# A minibinder interface on an LLM class flavin-dependent oxidoreductase

A glutamine set among leucines marks the binding site on this target, an LLM class flavin-dependent oxidoreductase from Euzebyales. It offers hydrogen bonds in an otherwise nonpolar helical patch, bordered by arginine-bearing loops. None of the binders here was made or assayed, so structures and binding effects alike are computed.

Target sequence, possibly one domain of the protein: MDGSLRVGVVAVQNLPWPDWRARVLEVEALGYDGVYVWDHLVHRTQQLSDPLFDGLTALAAAATFTSRIRLGTMVAAPIFRHPVILANQAMTLDQLSSGRLELGIGAGGALLDHQLLGIRPWSTGERVERFEETVALVDTVLRGGHSFTGTHYGGEHISMAPGPVQRPRPPLTIAAHGPRTLRIAARYADVWNSVTTRDLPPQEVLRTAAERSRLLDRFAEEVGREPQSIRRSVLIGSNDWPALASVQAFRDAVLRYREIGVTDVVLIHPDHPAEAALGHGVAAPGIVRDIAEQLLPQLRAELG

Starting minibinder, 75 residues: MSKEPLSTLEFLEKTQALQEKAFQLKKAGMSEEDLKEIAREFFASMKEKYNHPNLDLVDDDTIELAVNQGKYDYT

Folding the sequences together gives this model.
Amino acid sequence: MDGSLRVGVVAVQNLPWPDWRARVLEVEALGYDGVYVWDHLVHRTQQLSDPLFDGLTALAAAATFTSRIRLGTMVAAPIFRHPVILANQAMTLDQLSSGRLELGIGAGGALLDHQLLGIRPWSTGERVERFEETVALVDTVLRGGHSFTGTHYGGEHISMAPGPVQRPRPPLTIAAHGPRTLRIAARYADVWNSVTTRDLPPQEVLRTAAERSRLLDRFAEEVGREPQSIRRSVLIGSNDWPALASVQAFRDAVLRYREIGVTDVVLIHPDHPAEAALGHGVAAPGIVRDIAEQLLPQLRAELG
Amino acid sequence: MSKEPLSTLEFLEKTQALQEKAFQLKKAGMSEEDLKEIAREFFASMKEKYNHPNLDLVDDDTIELAVNQGKYDYT
């Protein structure tokens, strides 16, 4: 596994379109490794009448106006479409971007999205079952398989021509935080993602990520995978964004996460009232530019 | 007495307010059991006052998501 540092940015699709396009272009021009979108119909901290564009559709457009940056979901949820549709969208995005797709998948669970769709939430158990089958089906189909049989999903003669550009398939990022979902990541992930949450004080975030990372190591061994074949990613952007308070704070966070084996750091672009509210306004003005200009070249030289 | 009309947008706004209240109370140390009771009372009150199809879908899984948004491993 290449241990080089990767730094990405979530560009939430809650801006007027020209501004979102400009943000993505700026993130690419600054030299970030990836730009990512959310898979949500509703944003928790903004007015429900404000825009929130479809993530996969926005990525399709981004594939046409970017040339180098990795494009992905952080993360797609099973509630929004059948996994054959997700696999088809992933293949299409990989083709449109000439092999720059990173497909992030998580269990999903936002209550407001369920309510907008007018559907009953799945139980926790069913949600995890559907998540596992979604990941397994997407993995199978993107590798060229043409059938899948599960409790919730199945199909025969699934054709996904022309297939993705990337071999054996686009990288899968799997969001996972507990034993059942970590087992899914251990089996299928190219990248495991841990998210910082509003529920933990900042000092506990690192410890929790380390515990989950060690559990992932054990589960990978149980299925015959080298633990180091799975990259470790953290999404910074819940409460208490102290890592974005200054360039030095971000450097310090990257180094602390590196000590527990994290190579991939993703931040939510903080320059929007909804994101500022999630972070309590802690992020320094201009921090995304300042990190890229003042820090990324040095960190990449130092950490590989 | 006739129940008041409620649009889907208004329903989502009220649920959004519940979730933020639940988060602030959790941050202040309220137990998960007490948070769930607050959510149950919220939806019961809405069911008494409003007629909306989403109210017929409220169950324990709805209550779970209202107070534990974003957490997926409960086993």

The binder's helix 1 lies across target L48, L111, L112, Q115 and L116 and reaches R198. Helices 3 and 4 follow the target's loops around G109 and R120. Replacements always refer to the binder, and each design is compared with its parent, the best design so far.

## Helix 1 and the leucine patch

With L12H, L57F, Q69L and T75S together, the modelled interface deteriorates sharply, and no reliable bound arrangement emerges. In the parent, binder L12 nestles among target L48, L112, Q115 and L116, while binder L57 lies against G118 and I119. A polar histidine may suit the leucine patch poorly, but its effect cannot be separated from the others.

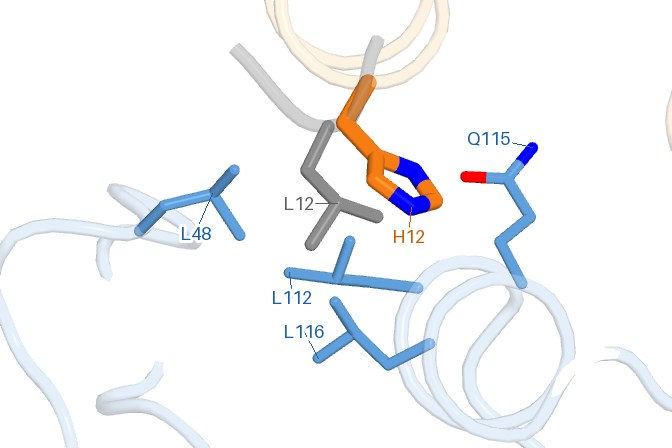
L12H beside target L48, L112, Q115 and L116, with the old side chain gray, the new one orange and target residues blue. Throughout, dashed lines are the polar contacts of just the one model drawn; a bond that most other predictions lack is treated as absent in the text.

E13W is predicted to bind more weakly. Tryptophan meets target L48 as the glutamate did, but the binder repositions and its Y72 gains contact with target H177. The larger ring may be hard to accommodate in the original orientation.

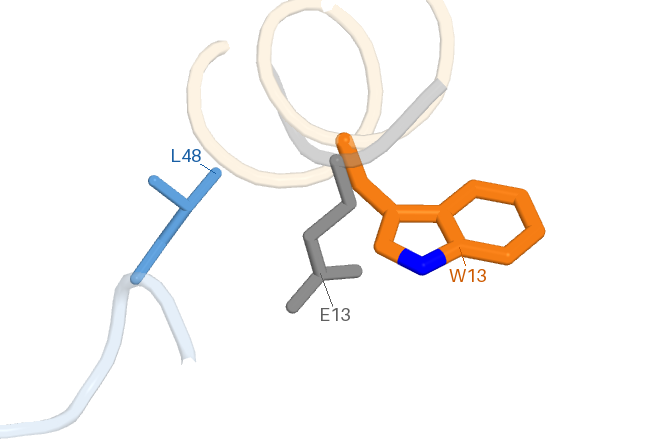
E13W beside target L48.

Q16R leaves predicted affinity essentially unchanged. Arginine keeps the glutamine's hydrogen bonds to the target backbone at R44 and Q46, loses the one at H43, and still rests against R44, L48 and L112. Its long chain and donor groups appear to do much the same job.

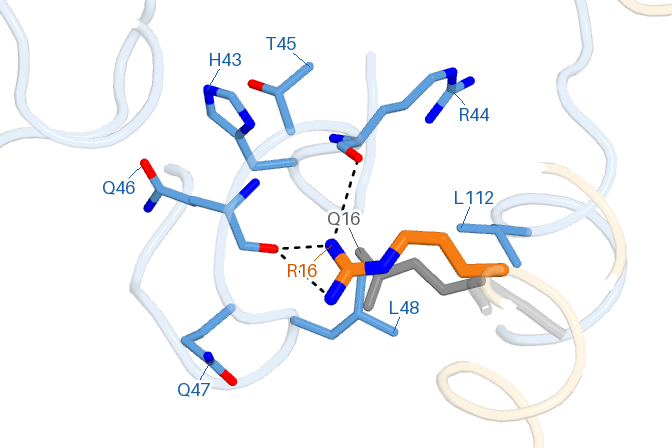
Q16R beside the target's H43–L48 loop and L112.

## The flanking loops and the central helix

The combination F23I, L57V, D59N and D73E is expected to be a much weaker binder. Binder positions 57 and 59 lose their hold on target G118–R120, including the salt bridge from D59 to R120. The binder settles differently, with I23 against target R198 and D199 and the new E73 paired with R198. These contacts evidently do not compensate, although no single replacement can be blamed.

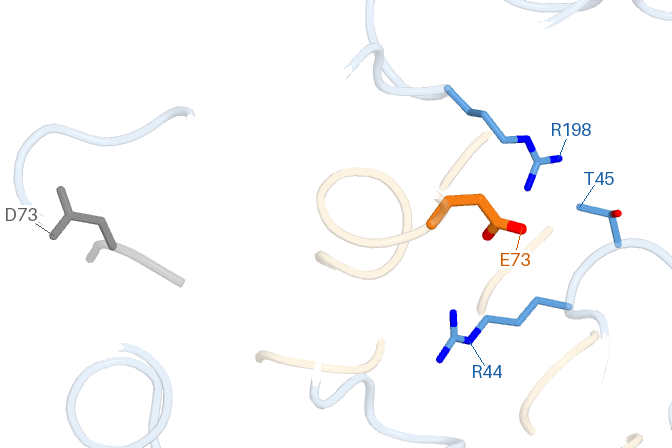
D73E with target R44, T45 and R198, the old binder superposed on the new pose.

N54H, Y72N, D73L and Y74F together are expected to reduce affinity greatly. Histidine touches target G118 but lacks the asparagine's hydrogen bond to the Q115 backbone. Binder N72 keeps contact with target G109, without the tyrosine's hydrogen bond or its reach to G108 and R127. In the altered orientation, binder F74 finds target W38 and L278 while helix 1 loses some leucine contacts, apparently a poor exchange.

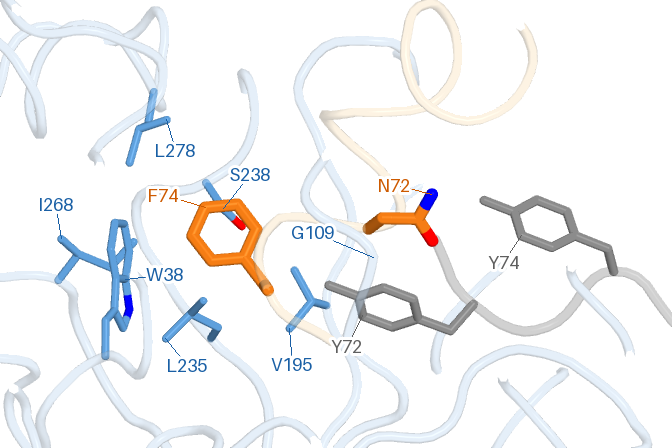
Y74F and Y72N with target W38, G109, L235 and L278, the old binder superposed on the new pose.

The modelled interface also deteriorates greatly with T8F, E13S, K27Q and N54V. Binder F8 gains contact with target L116, but S13 no longer reaches L48, and valine has no side-chain group to bond with the Q115 backbone. The unchanged binder T15 also loses L111, L112 and its hydrogen bond to Q115, suggesting a wider disturbance at the centre of the site.

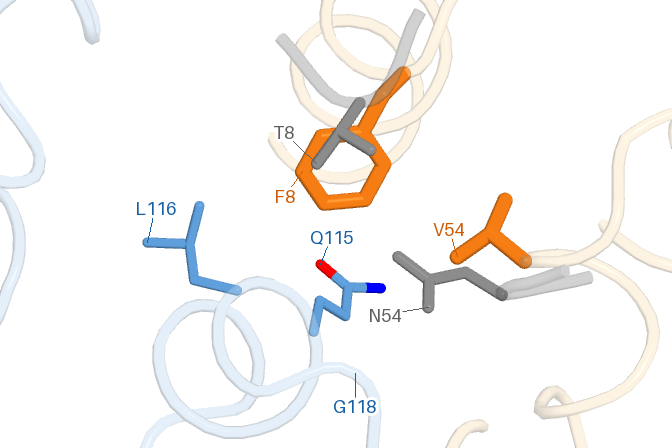
T8F and N54V near target Q115, L116 and G118.

Q19H is predicted to bind far more weakly. The glutamine only grazes target L111 and L112, whereas histidine presses against R44 and L111. The added contacts do not explain the loss, though a rigid polar ring may fit here less well than a flexible amide.

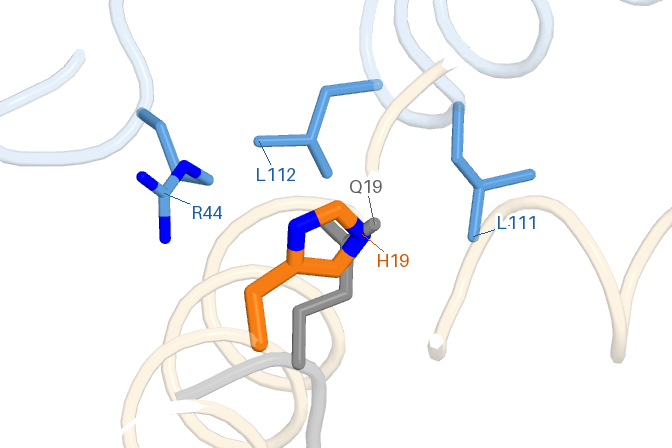
Q19H beside target R44, L111 and L112.

T62R makes the modelled interface deteriorate severely, leaving no dependable placement of the binder. The parent's small threonine sits against target L111. A long, charged side chain probably finds neither room nor a partner there.

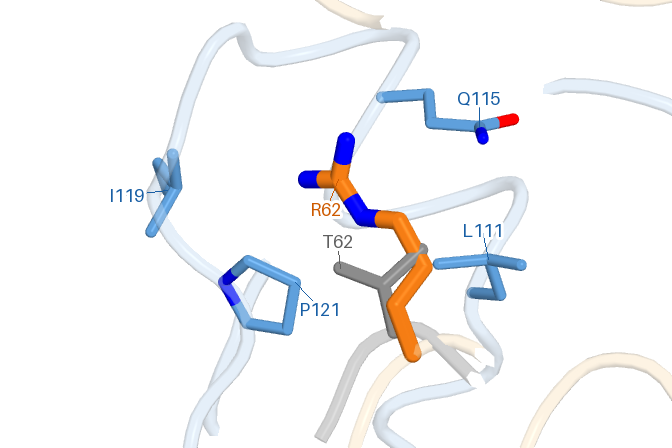
T62R near target L111, Q115, I119 and P121.

Q16W is expected to bind about as well as the parent. Tryptophan gives up the glutamine's backbone hydrogen bonds and lies against target R44, Q46, L48 and L112, while binder D73 gains a backbone bond to target G178. Taken with Q16R, this suggests that position 16 needs to cover this surface more than it needs any particular hydrogen bond.

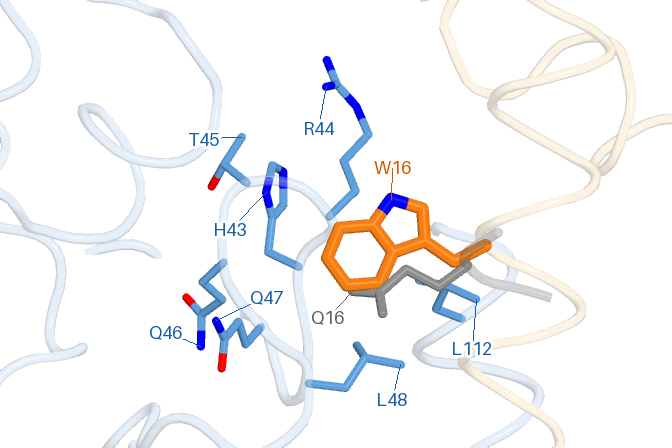
Q16W beside the target's H43–L48 loop and L112.

L9R, F23A, L65F and D73N together give a design expected to be a far weaker binder, with no credible docked structure. The replacements put charge where leucine met target L48, remove the ring against R198, and enlarge the residue fitted between G109, L111 and P121. Any of these could contribute.

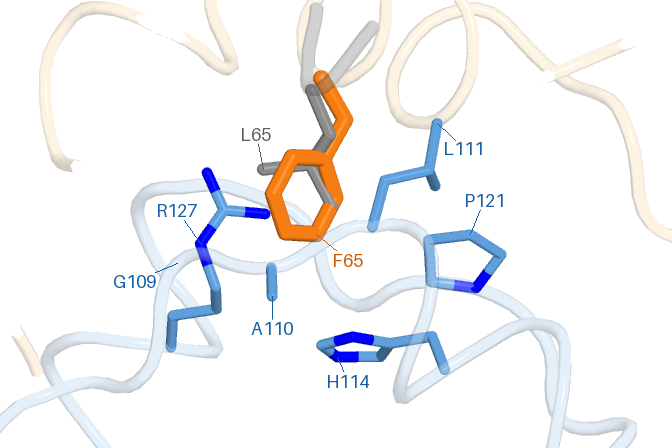
L65F among target G109, L111, H114 and P121.

## Helix 1 from L48 to R198

F23R is expected to reduce affinity substantially. The phenylalanine lies against target R198, whereas arginine makes no lasting contact, and the salt bridge from binder E20 to R198 disappears too. Repulsion between the arginines is a plausible cause.

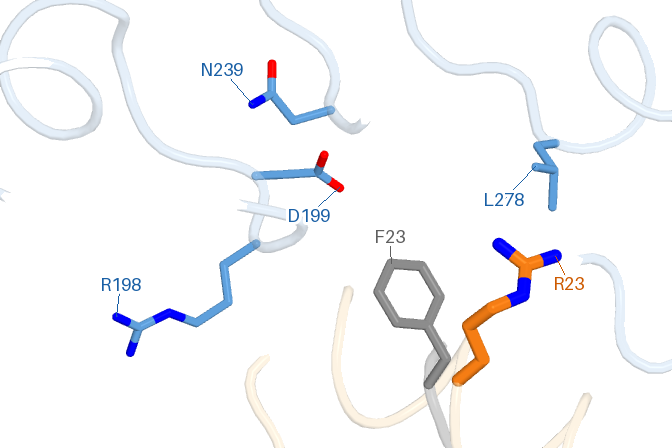
F23R near target R198 and D199.

With L9F, the modelled interface improves, and this design becomes the parent. The phenylalanine only brushes target L48 and L116, where leucine had firmer contact with L48. However, binder T8 now rests on target L116 and binder Q69 on R44, so the benefit may come from a subtle reseating of other residues.

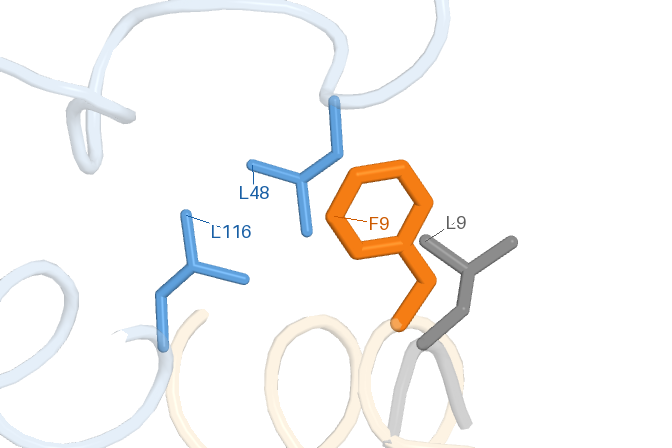
L9F beside target L48 and L116.

F11T, made on this new parent, is predicted to bind much more weakly. The phenylalanine lies against target Q115, which the short threonine scarcely reaches. Lost cover over that glutamine is a likely explanation.

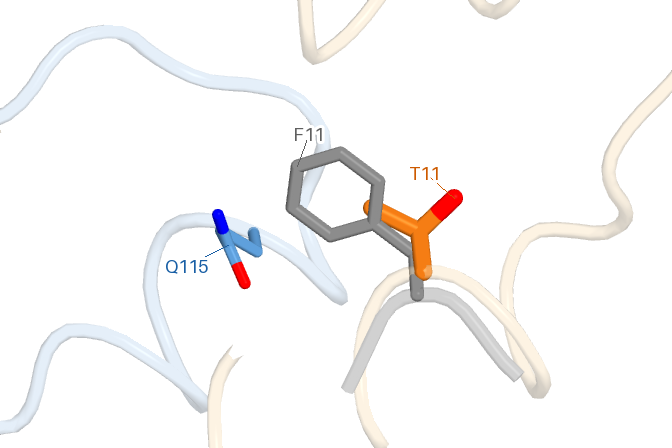
F11T beside target Q115.

F23Y has no appreciable effect on predicted binding, and the parent is retained. Both rings contact target R198 and D199. An aromatic face seems to suit the arginine's flat, charged group, with or without the hydroxyl.

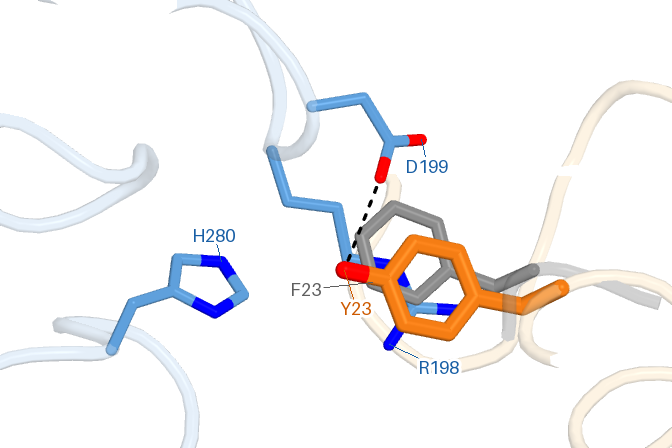
F23Y near target R198, D199 and H280.

## Around Q115 and the neighbouring loops

Under F11H, the modelled interface deteriorates markedly. Histidine still meets target Q115, but binder T8 loses contact with L116 and binder N54 no longer rests against Q115. Considered with F11T, this implies that touching Q115 is not enough, and that a large nonpolar ring helps seat the surrounding residues.

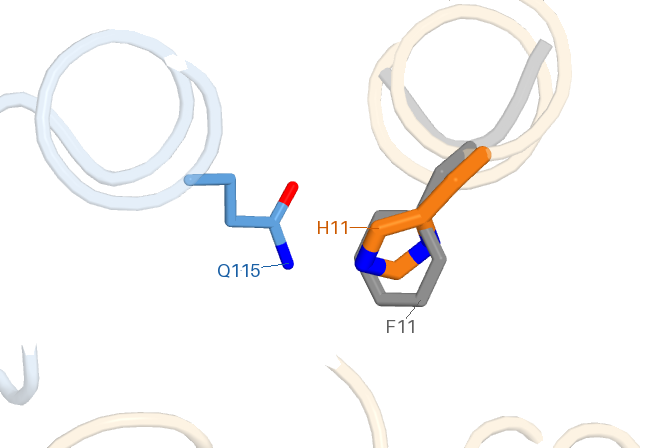
F11H beside target Q115.

Q16R, F43Y, D61N and T75F together are expected to enhance affinity, and all are carried forward. Binder Y43 uses its hydroxyl to bond with target Q115, which phenylalanine only skimmed. Binder N61 adds a hydrogen bond to the target's P121 backbone, which an amide can donate and a carboxylate cannot. Binder F75 trades a backbone bond with target R180 for contact with G108, and binder R16 bonds to the backbone at H43 and Q46 instead of R44 and Q46. Q16R alone was neutral on the earlier parent, so the gain may lie elsewhere or in the combination.

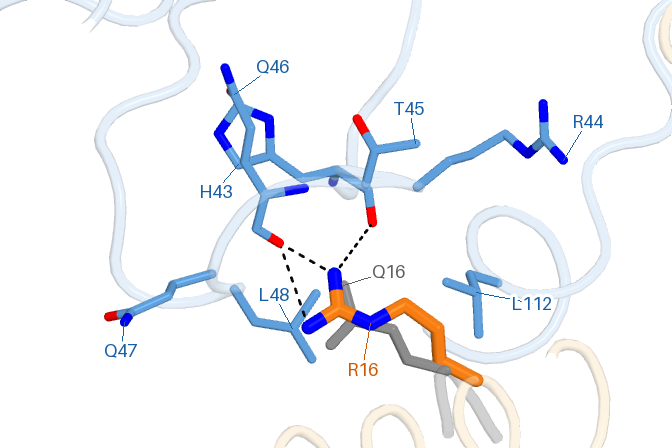
Q16R beside the target's H43–L48 loop and L112.

## The complete interface

The best design carries L9F, Q16R, F43Y, D61N and T75F. Its interface is modelled with confidence, and it is predicted to bind far more tightly than the starting minibinder.

Final sequence: MSKEPLSTFEFLEKTRALQEKAFQLKKAGMSEEDLKEIAREFYASMKEKYNHPNLDLVDDNTIELAVNQGKYDYF

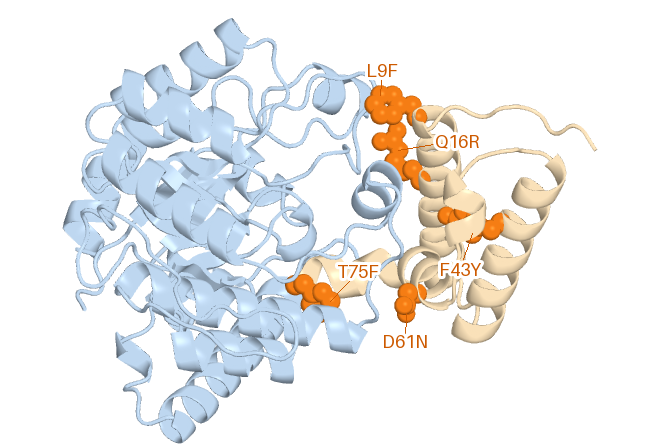
The final complex, with the target pale blue, the binder pale orange and side chains that differ from the start as orange spheres.

The predictions favor a binder that covers the target's leucine patch and surrounds Q115. The clearest preferences are phenylalanine at binder positions 9 and 11, phenylalanine or tyrosine at 23 against target R198, and a small residue such as threonine at 62 against L111. Position 16 accepts glutamine, arginine or tryptophan.

Other features of the favored interface were changed only in groups or left alone, so their individual worth is less certain. They include binder leucines at 12, 57 and 65, hydrogen bonds to target Q115 from binder T15, Y43 and N54, and the bond from binder N61 to the P121 backbone. Binder E20 and D59 supply acidic partners for target R198 and R120.

The predictions argue against arginine at binder positions 23 and 62, threonine or histidine at 11, histidine at 19 and tryptophan at 13. They also disfavor gaining peripheral contacts at the expense of those around target Q115 and R120.